The starting design is an antibody Fv that sits against the C-terminal helix of a ribbon-helix-helix domain-containing protein from Alphaproteobacteria. All structures and binding outcomes here are computational predictions, not laboratory measurements.

Target: MVRARLNACCVSRGPSARRSISTSIMPRMTRRPVKRSLTLRGHRTSVSLEDEFWTAFRDMAADRNMPINALAAEIDAERGADLGLASAIRLAILRHYRD

Starting design: VH: QVQLVQSGAEVKKPGSSVKVSCKASGYTSDNAVVSWVRQAPGQGLEYLGIIFLSISLANYNEKFKGRVTITADKSTSTAYMELSSLRSEDTAVYYCARRIPPKPGENTNKSVWGQGTMVTVSS VL: DVVMTQSPLSLPVTLGQPASISCRSSQSLVRRNGNTMLYWFQQRPGQSPRRLIYKVSNRDSGVPDRFSGSGSGTDFTLKISRVEAEDVGVYYCMQSVELPDTFGQGTKLEIK

Modelled complex:
């Protein structure tokens, strides 16, 4: 079995965490995983993906003229047991733009 | 029309790092991917990793675990590959290769390669 | 990783004669969508690699029709119907069915 290693390359994380001091700093937009609802073969599930990855996934579905749930189901059926659905979707995005 | 121009040759000592750049001139696309491939003298081709430029999504060959970092700057259409903890066996020509999505009417992506960057690691 | 094995590794050919290069993969290169992710590259002396064939049998733009690819599953062939002097170089097969992409060892084609 060959398993591709997905690196979510999202770059530098400012551990913004805690700078919420009294100095009023407008927070920068940060990429955060967002829970996305999907229906796979009649069963609801969810994945956590950042907005940029979700947008790229929708663009991929549009490029293939496929409903997003159908594309997700294909990816789910193809992924190995060791790979979570979110990671599989990230890999599928890479393959789509590579291929 | 698209050319990939890589940074110049480098001579490095063992244990150091090298960062090679790969700039596309002419046509640009955020939806392109860039692969990095190396070739040791007299040897074959070896894949290092890939990045999807639009969202900086990278994947690496596990053989180089932790030593390779691939990044991109969309505003300049430039991809970068950094290899750390250099060893003599890392001496190679490093290539970038860009795959540009097909335009309507085209059957496949365009495949364009940079000129290569010789990296020599010696004491 | 998918292992790609080329044969022969050295291929001296008389000018004008055919050449054939074999590539075998350690697993099927067919994806569920039916595409077979096998590619051929040419590297002339002193030059960067150049894609010749994508998805088994499709010639890339500008590739002469004397180059043809064939095969299925795990066994693939690149043929040059009549070798010309400009064909000297090293030929690589590559798979992209699984990451990381992997290459065969290369076949050095020379004019004898």
């Amino acid at each position: 079995m060959v398993r591709a290693r997905l690196n979510a390359c999202c770059v530098s994380r400012g551990p913004s965490a805690r700078r919420s001091i009294s100095t009023s700093i407008m927070p920068r937009m940060t990429r955060r995983p967002v829970k996305r609802s999907l229906t796979l073969r009649g069963h609801r599930t969810s994945v956590s993906l950042e907005d940029e990855f979700w947008t790229a996934f929708r663009d991929m579905a549009a490029d293939r003229n496929m409903p997003i749930n159908a594309l997700a189901a294909e990816i789910d059926a193809e992924r190995g047991a060791d790979l979570g659905l979110a990671s599989a979707i990230r890999l599928a995005i890479l393959r789509h733009y590579r291929d | 029309q698209v050319q990939l121009v890589q940074s110049g040759a480098e001579v490095k000592k063992p244990g150091s790092s090298v960062k090679v750049s790969c700039k596309a001139s002419g046509y640009t696309s955020d939806n392109a991917v860039v692969s990095w491939v190396r070739q040791a003298p007299g040897q074959g081709l070896e894949y290092l990793g890939i990045i999807f430029l639009s969202i900086s999504l990278a994947n690496y060959n596990e053989k180089f675990k932790g030593r390779v970092t691939i990044t991109a700057d969309k505003s300049t259409s430039t991809a970068y590959m950094e290899l750390s903890s250099l060893r003599s066996e890392d001496t190679a020509v490093y290539y970038c290769a860009r795959r540009i999505p097909p335009k309507p009417g085209e059957n496949t992506n365009k495949s364009v390669w940079g000129q290569g960057t010789m990296v020599t690691v010696s004491s | 990783d998918v292992v790609m094995t080329q044969s022969p590794l050295s291929l001296p050919v008389t000018l004008g004669q055919p050449a054939s290069i074999s590539c075998r993969s350690s697993q099927s290169l067919v994806r569920r969508n039916g595409n077979t992710m096998l590619y051929w590259f040419q590297q002339r002396p002193g030059q960067s690699p150049r894609r010749l064939i994508y998805k088994v049998s499709n010639r890339d733009s500008g590739v002469p029709d004397r180059f043809s690819g064939s095969g299925s599953g795990t066994d693939f062939t690149l043929k040059i119907s009549r070798v010309e002097a400009e064909d000297v170089g090293v030929y690589y097969c590559m798979q992209s069915v699984e990451l990381p992409d992997t290459f065969g060892q290369g076949t050095k084609l020379e004019i004898k």

Residues are numbered sequentially along each chain, not by an antibody scheme. Heavy-chain Asn31, Val33, Ile50, Phe52 and Leu57 together cover the target's Ile93, Leu94, Tyr97 and Arg98, while heavy-chain Ala58 and its neighbours meet the target's N-terminal segment. Light-chain Asp101 forms a salt bridge with target Arg98, but heavy-chain Arg99 and light-chain Arg31 bring positive charges close to that same arginine. Each round is compared with the reference, the best design so far.

Round 1 combines heavy-chain N31F and L57M with light-chain E98W, and is predicted to bind worse. In the reference, heavy-chain Asn31 rests on target Tyr97, heavy-chain Leu57 lies in a patch including target Phe53, Ile93 and Leu94, and light-chain Glu98 is peripheral. The variant has no reliable pose, so contacts cannot explain the loss.

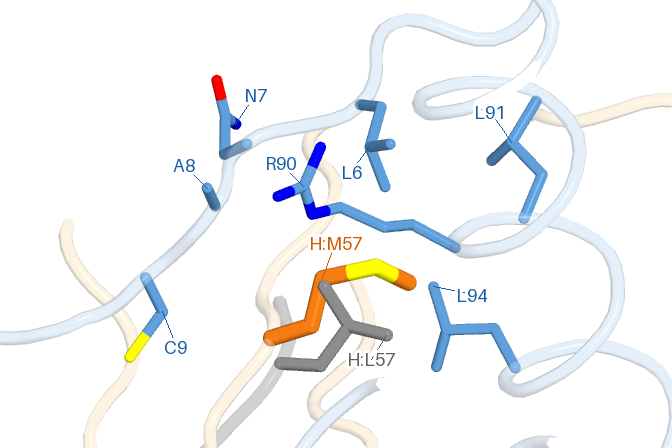
Heavy-chain L57M is laid onto the reference pose near target Leu6, Arg90 and Leu94, with the old side chain gray, the new one orange and target residues blue. In every panel, a dashed line is a polar contact in that particular model; the discussion ignores those that don't recur across predictions.

Round 2 makes the single swap heavy-chain A58T, and predicted affinity rises. Alanine made a backbone-to-backbone hydrogen bond with target Asn7, whereas threonine only brushes target Leu94. That exchange does not obviously account for the gain, but Thr58 enters the reference.

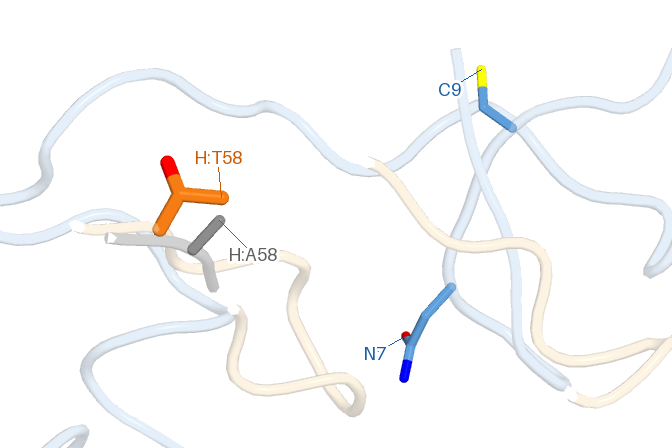
Heavy-chain A58T is shown with target Asn7 and Cys9.

Round 3 pairs heavy-chain N59R with light-chain L99W and comes out far behind in the prediction. Both original residues graze the target helix around Leu91. The larger replacements may crowd this surface, although the variant cannot be placed with confidence.

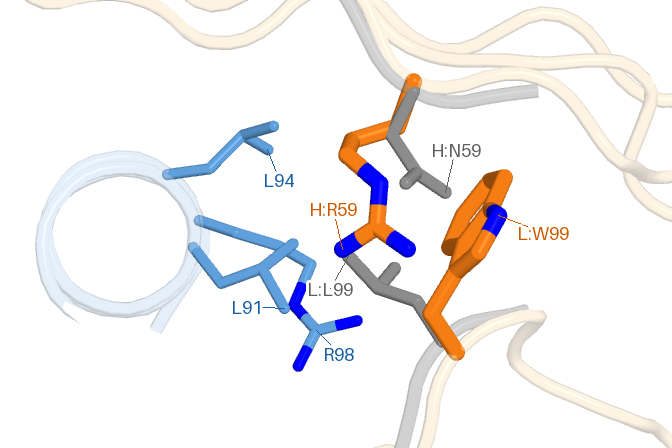
Heavy-chain N59R and light-chain L99W are laid onto the reference pose beside target Leu91, Leu94 and Arg98.

In round 4, heavy-chain L57F gives what is expected to be a weaker binder. Leucine nestles against target Phe53, Arg90, Ile93 and Leu94. Phenylalanine keeps only Leu94 of these and meets target Leu6 and Cys9 instead. The pose shifts, separating heavy-chain Val33 from target Arg98 and heavy-chain Ile50 from target Leu94. Despite new contacts elsewhere, the rigid ring seems to fit less well than leucine.

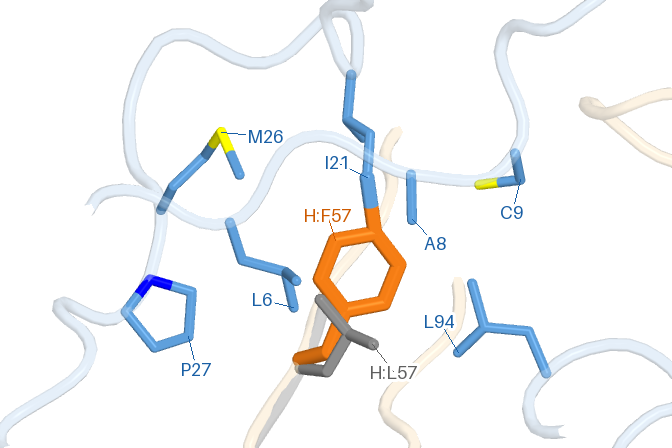
Heavy-chain L57F is shown near target Leu6, Cys9 and Leu94, with the reference laid onto the new pose.

Round 5 introduces heavy-chain N31L and light-chain V97K, and predicted affinity falls sharply. The asparagine lay against target Tyr97, and the valine just reached target Arg95. Lysine there could be repelled, but without a dependable pose neither swap can be singled out.

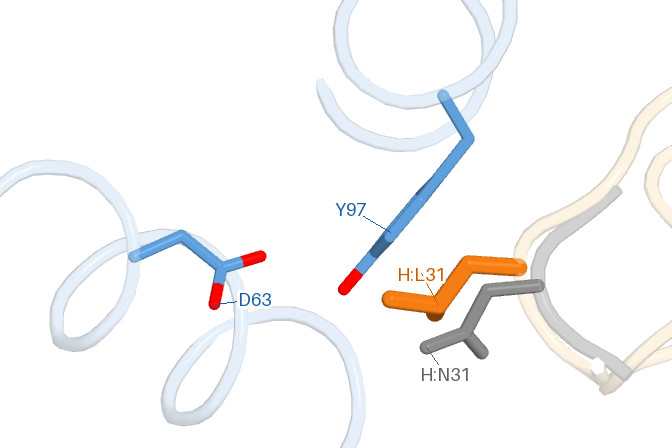
Heavy-chain N31L is laid onto the reference pose near target Asp63 and Tyr97.

Round 6, with heavy-chain F52L and N109R, comes out ahead in the prediction. The pose shifts, and leucine keeps phenylalanine's contact with target Tyr97 while giving up Ile93. The asparagine bonded to the backbone of target Arg98 and Asp99; arginine instead hydrogen-bonds to the backbone of Tyr97 and lies against that residue. This added packing may help, although the swaps are not tested separately. Both carry forward.

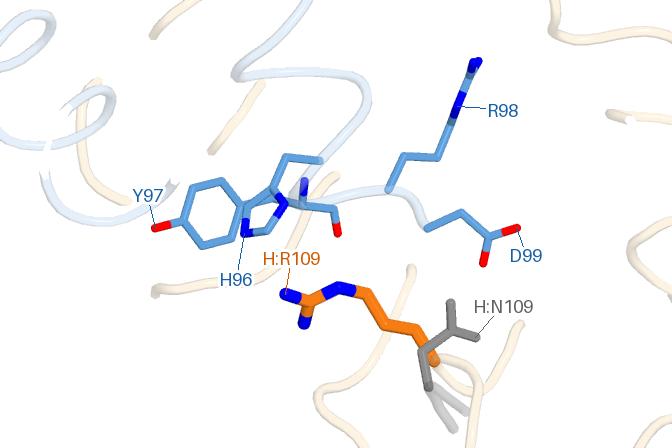
Heavy-chain N109R is shown with target His96 through Asp99.

Round 7 combines heavy-chain R99T and R109H with light-chain R32S, and is predicted to bind better. Heavy-chain Thr99 still touches target Arg98, losing a hydrogen bond to its backbone but also removing a nearby like charge. Heavy-chain His109 keeps the contacts with target Tyr97, extends its packing to Arg98 and Asp99, and adds hydrogen bonding to the Asp99 backbone.

Light-chain Ser32 retains the backbone hydrogen bond to target Glu78 and adds one through its hydroxyl, while light-chain Ser96 now bonds to target Arg98 through its side chain rather than its backbone. Less repulsion and a closer hold on the target's terminus may both contribute. All three swaps join the reference.

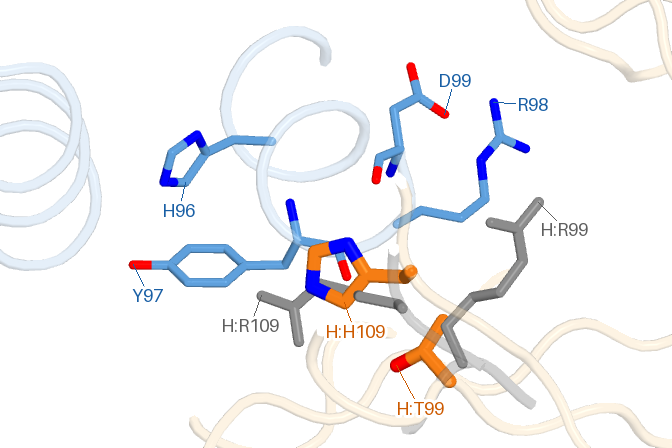
Heavy-chain R109H and R99T are shown with target His96 through Asp99.

In round 8, heavy-chain N31T, S56G and H109T are together predicted to be damaging. Thr31 preserves the contact with target Tyr97, and Gly56 gives up only a glancing touch on target Arg31. Thr109, however, loses histidine's hydrogen bonds and scarcely reaches target Asp99, making it the likeliest cause. The bond from light-chain Ser96 to target Arg98 also disappears.

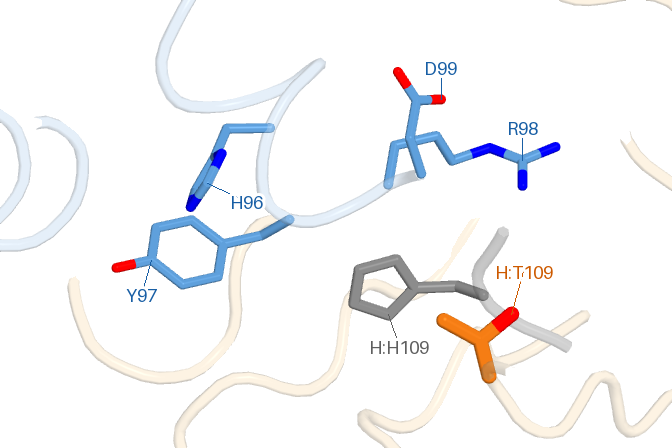
Heavy-chain H109T is shown beside target His96 through Asp99.

Round 9 tries heavy-chain N31T, V33T and H109R, and predicted affinity is about unchanged. Both threonines keep their predecessors' contacts. Like histidine, arginine spans target Tyr97 through Asp99 and preserves the main-chain bond to Asp99; it also bonds to the backbone of target His96. N31T and the loss of the light-chain Ser96 bond recur here without net cost, which points again to heavy-chain Thr109 in round 8. The reference stays as it is.

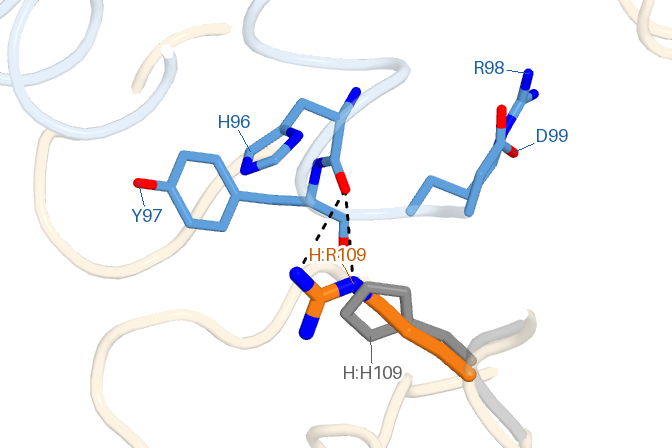
Heavy-chain H109R is shown beside target His96 through Asp99.

Round 10 pairs heavy-chain N59Y with light-chain L99K and is expected to give a much weaker binder. Tyrosine leans on target Leu91 as asparagine did, but lysine puts a positive charge near target Arg98, which leucine only skimmed. The pose moves, and heavy-chain His109 loses its hydrogen bonds to target Asp99. Repulsion is a plausible cause, though tyrosine's bulk may contribute.

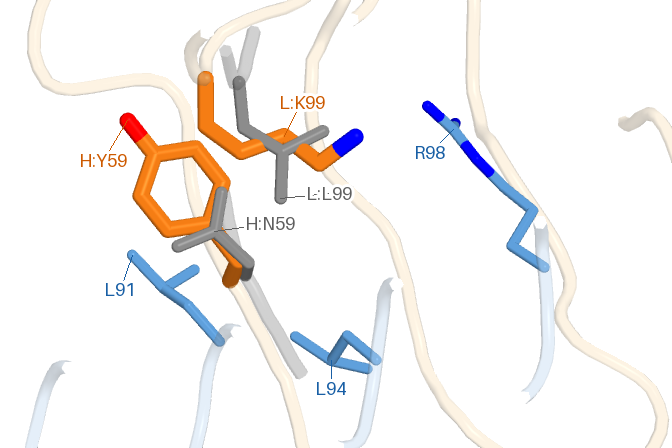
Heavy-chain N59Y and light-chain L99K are shown with target Leu91, Leu94 and Arg98.

Round 11 makes heavy-chain I50D alone, which is predicted to bind far worse. Isoleucine sits against target Leu94 and Arg98. Aspartate still touches Leu94 and even forms a salt bridge with Arg98, but the surrounding contacts rearrange: heavy-chain Leu57 leaves target Leu94 as heavy-chain Val33 and Leu52 meet it. Stripping water from a carboxylate in these nonpolar surroundings probably costs more than the salt bridge returns.

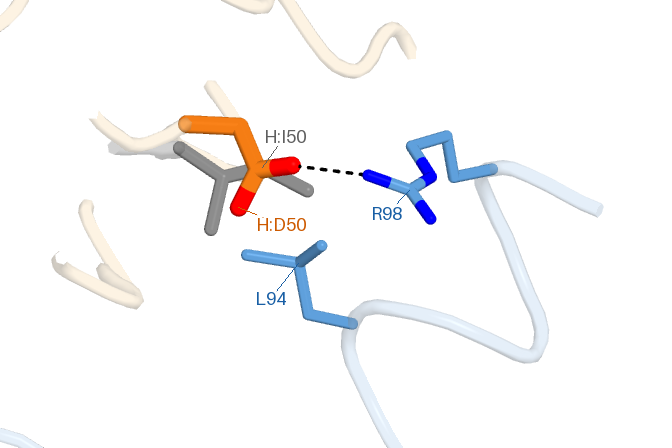
Heavy-chain I50D is shown with target Leu94 and Arg98, with the reference laid onto the new pose.

Round 12 brings together heavy-chain I50F and S56R and light-chain Y39L, and predicted affinity drops steeply. The serine and tyrosine made only faint contact, with target Arg31 and Asp99 respectively, whereas the isoleucine was seated against target Leu94 and Arg98. A ring may be too large for that space, but no trustworthy pose emerges to support the idea.

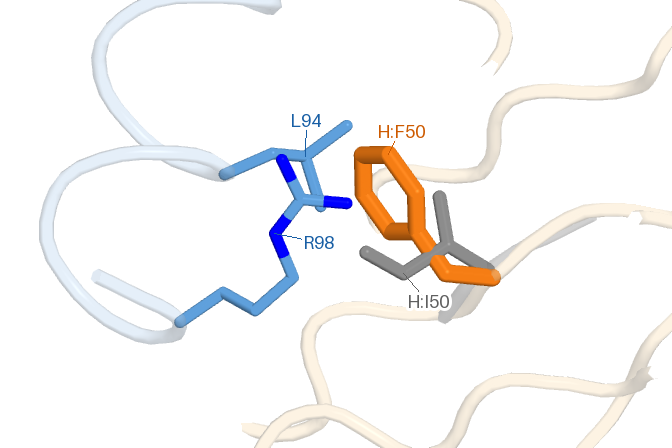
Heavy-chain I50F is laid onto the reference pose beside target Leu94 and Arg98.

In round 13, heavy-chain L52D is predicted to be severely damaging. Leucine presses against target Tyr97, while aspartate hardly reaches Tyr97 or Leu94. As the pose shifts, heavy-chain Asn31 also leaves target Tyr97, heavy-chain His109 loses its main-chain bond to target Asp99, and light-chain Arg31 approaches the like-charged target Arg98. Since both phenylalanine and leucine sit against the tyrosine, this position appears to need a nonpolar surface.

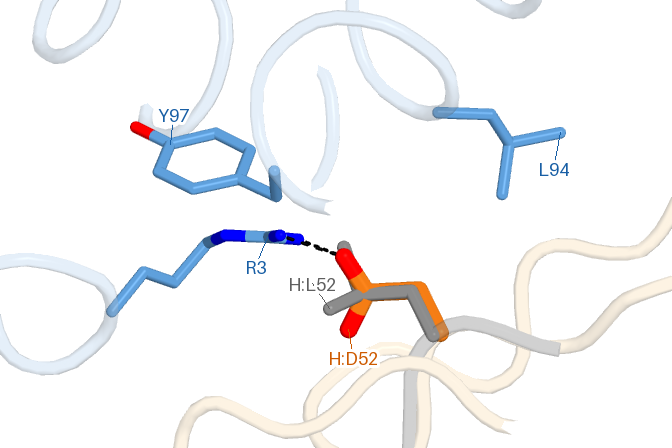
Heavy-chain L52D is shown near target Leu94 and Tyr97, with the reference laid onto the new pose.

Round 14 combines heavy-chain N59Y with light-chain S96Y and comes out behind in the prediction. Heavy-chain Tyr59 again keeps the contact with target Leu91, while light-chain Tyr96 replaces serine's hydrogen bond to target Arg98 with packing. Heavy-chain His109 no longer lies against target Tyr97 or bonds to the Asp99 backbone. New hydrogen bonds from the heavy chain to target Arg98 and Asp99 apparently do not compensate.

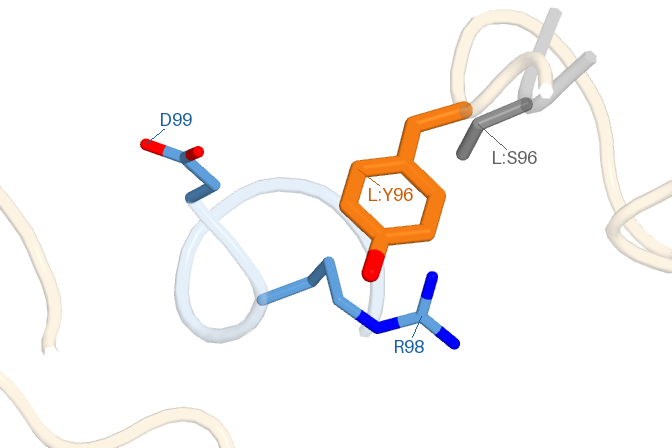
Light-chain S96Y is shown with target Arg98 and Asp99.

Round 15, with heavy-chain H109T and light-chain V97I, is predicted to bind worse. Isoleucine, like valine, merely grazes target Arg95. Threonine again trades histidine's hydrogen bonds and packing for faint contact, here with target Tyr97 and Asp99. Although the light chain gains contacts elsewhere, the parallel with round 8 suggests that threonine is too short for this position.

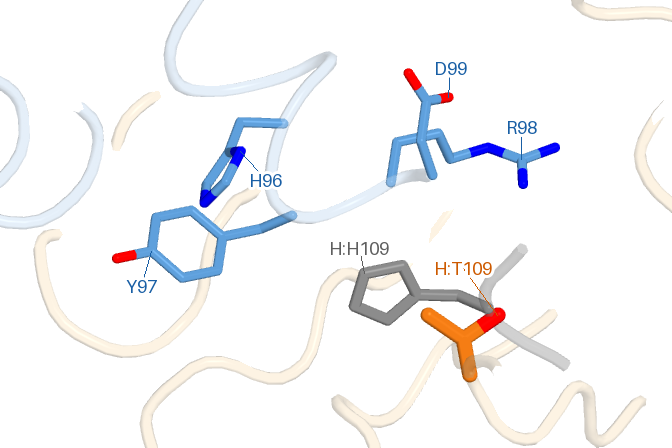
Heavy-chain H109T is shown with target His96, Tyr97, Arg98 and Asp99.

In round 16, light-chain L99D is predicted to be tolerated, coming out about level with the reference. Leucine lightly touched target Leu91, Arg95 and Arg98. Aspartate settles against Leu91 without forming a salt bridge, and light-chain Met37 loses contact with target Asp99. The nearby arginines may make a negative charge acceptable, but the swap is not kept.

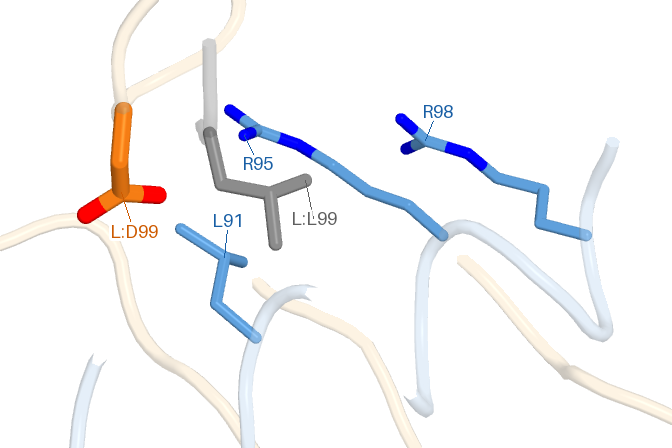
Light-chain L99D is shown with target Leu91, Arg95 and Arg98.

The best design overall is the reference from round 7, which differs from the start by heavy-chain F52L, A58T, R99T and N109H and light-chain R32S. It is predicted to bind far better than the starting design, and its interface is modelled with confidence.

Final design: VH: QVQLVQSGAEVKKPGSSVKVSCKASGYTSDNAVVSWVRQAPGQGLEYLGIILLSISLTNYNEKFKGRVTITADKSTSTAYMELSSLRSEDTAVYYCARTIPPKPGENTHKSVWGQGTMVTVSS VL: DVVMTQSPLSLPVTLGQPASISCRSSQSLVRSNGNTMLYWFQQRPGQSPRRLIYKVSNRDSGVPDRFSGSGSGTDFTLKISRVEAEDVGVYYCMQSVELPDTFGQGTKLEIK

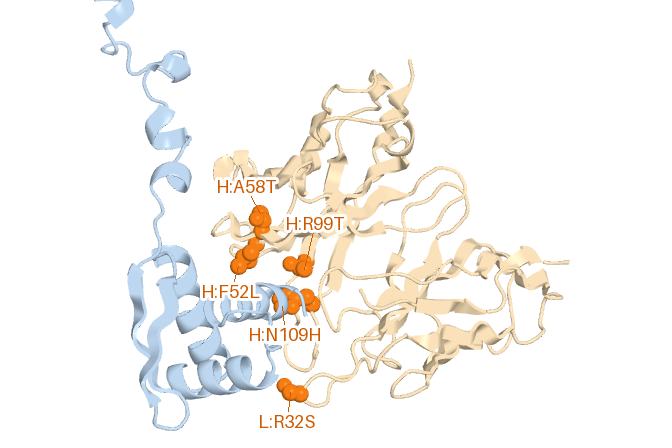
The whole final complex is shown with the target pale blue, the binder pale orange and the side chains that differ from the start as orange spheres.

Against this target, the predictions favor moderately sized nonpolar side chains along the C-terminal helix: heavy-chain Ile50 on target Leu94 and Arg98, heavy-chain Leu52 on target Tyr97, and heavy-chain Leu57 among target Phe53, Ile93 and Leu94. They prefer threonine to alanine at heavy-chain 58, for unclear reasons. At heavy-chain 109 they favor histidine or arginine, which can both lie against the target's last residues and bond to their backbone. Target Arg98 appears best served by the salt bridge from light-chain Asp101 and by small neutral neighbours such as heavy-chain Thr99 and light-chain Ser96, while light-chain Ser32 offers a hydroxyl to target Glu78.

The clearest things to avoid are aspartate at heavy-chain 50 or 52, even where a salt bridge forms, and phenylalanine at heavy-chain 57. On the weaker evidence of combined swaps, the predictions also disfavor threonine at heavy-chain 109 and extra bulk or positive charge beside target Arg98.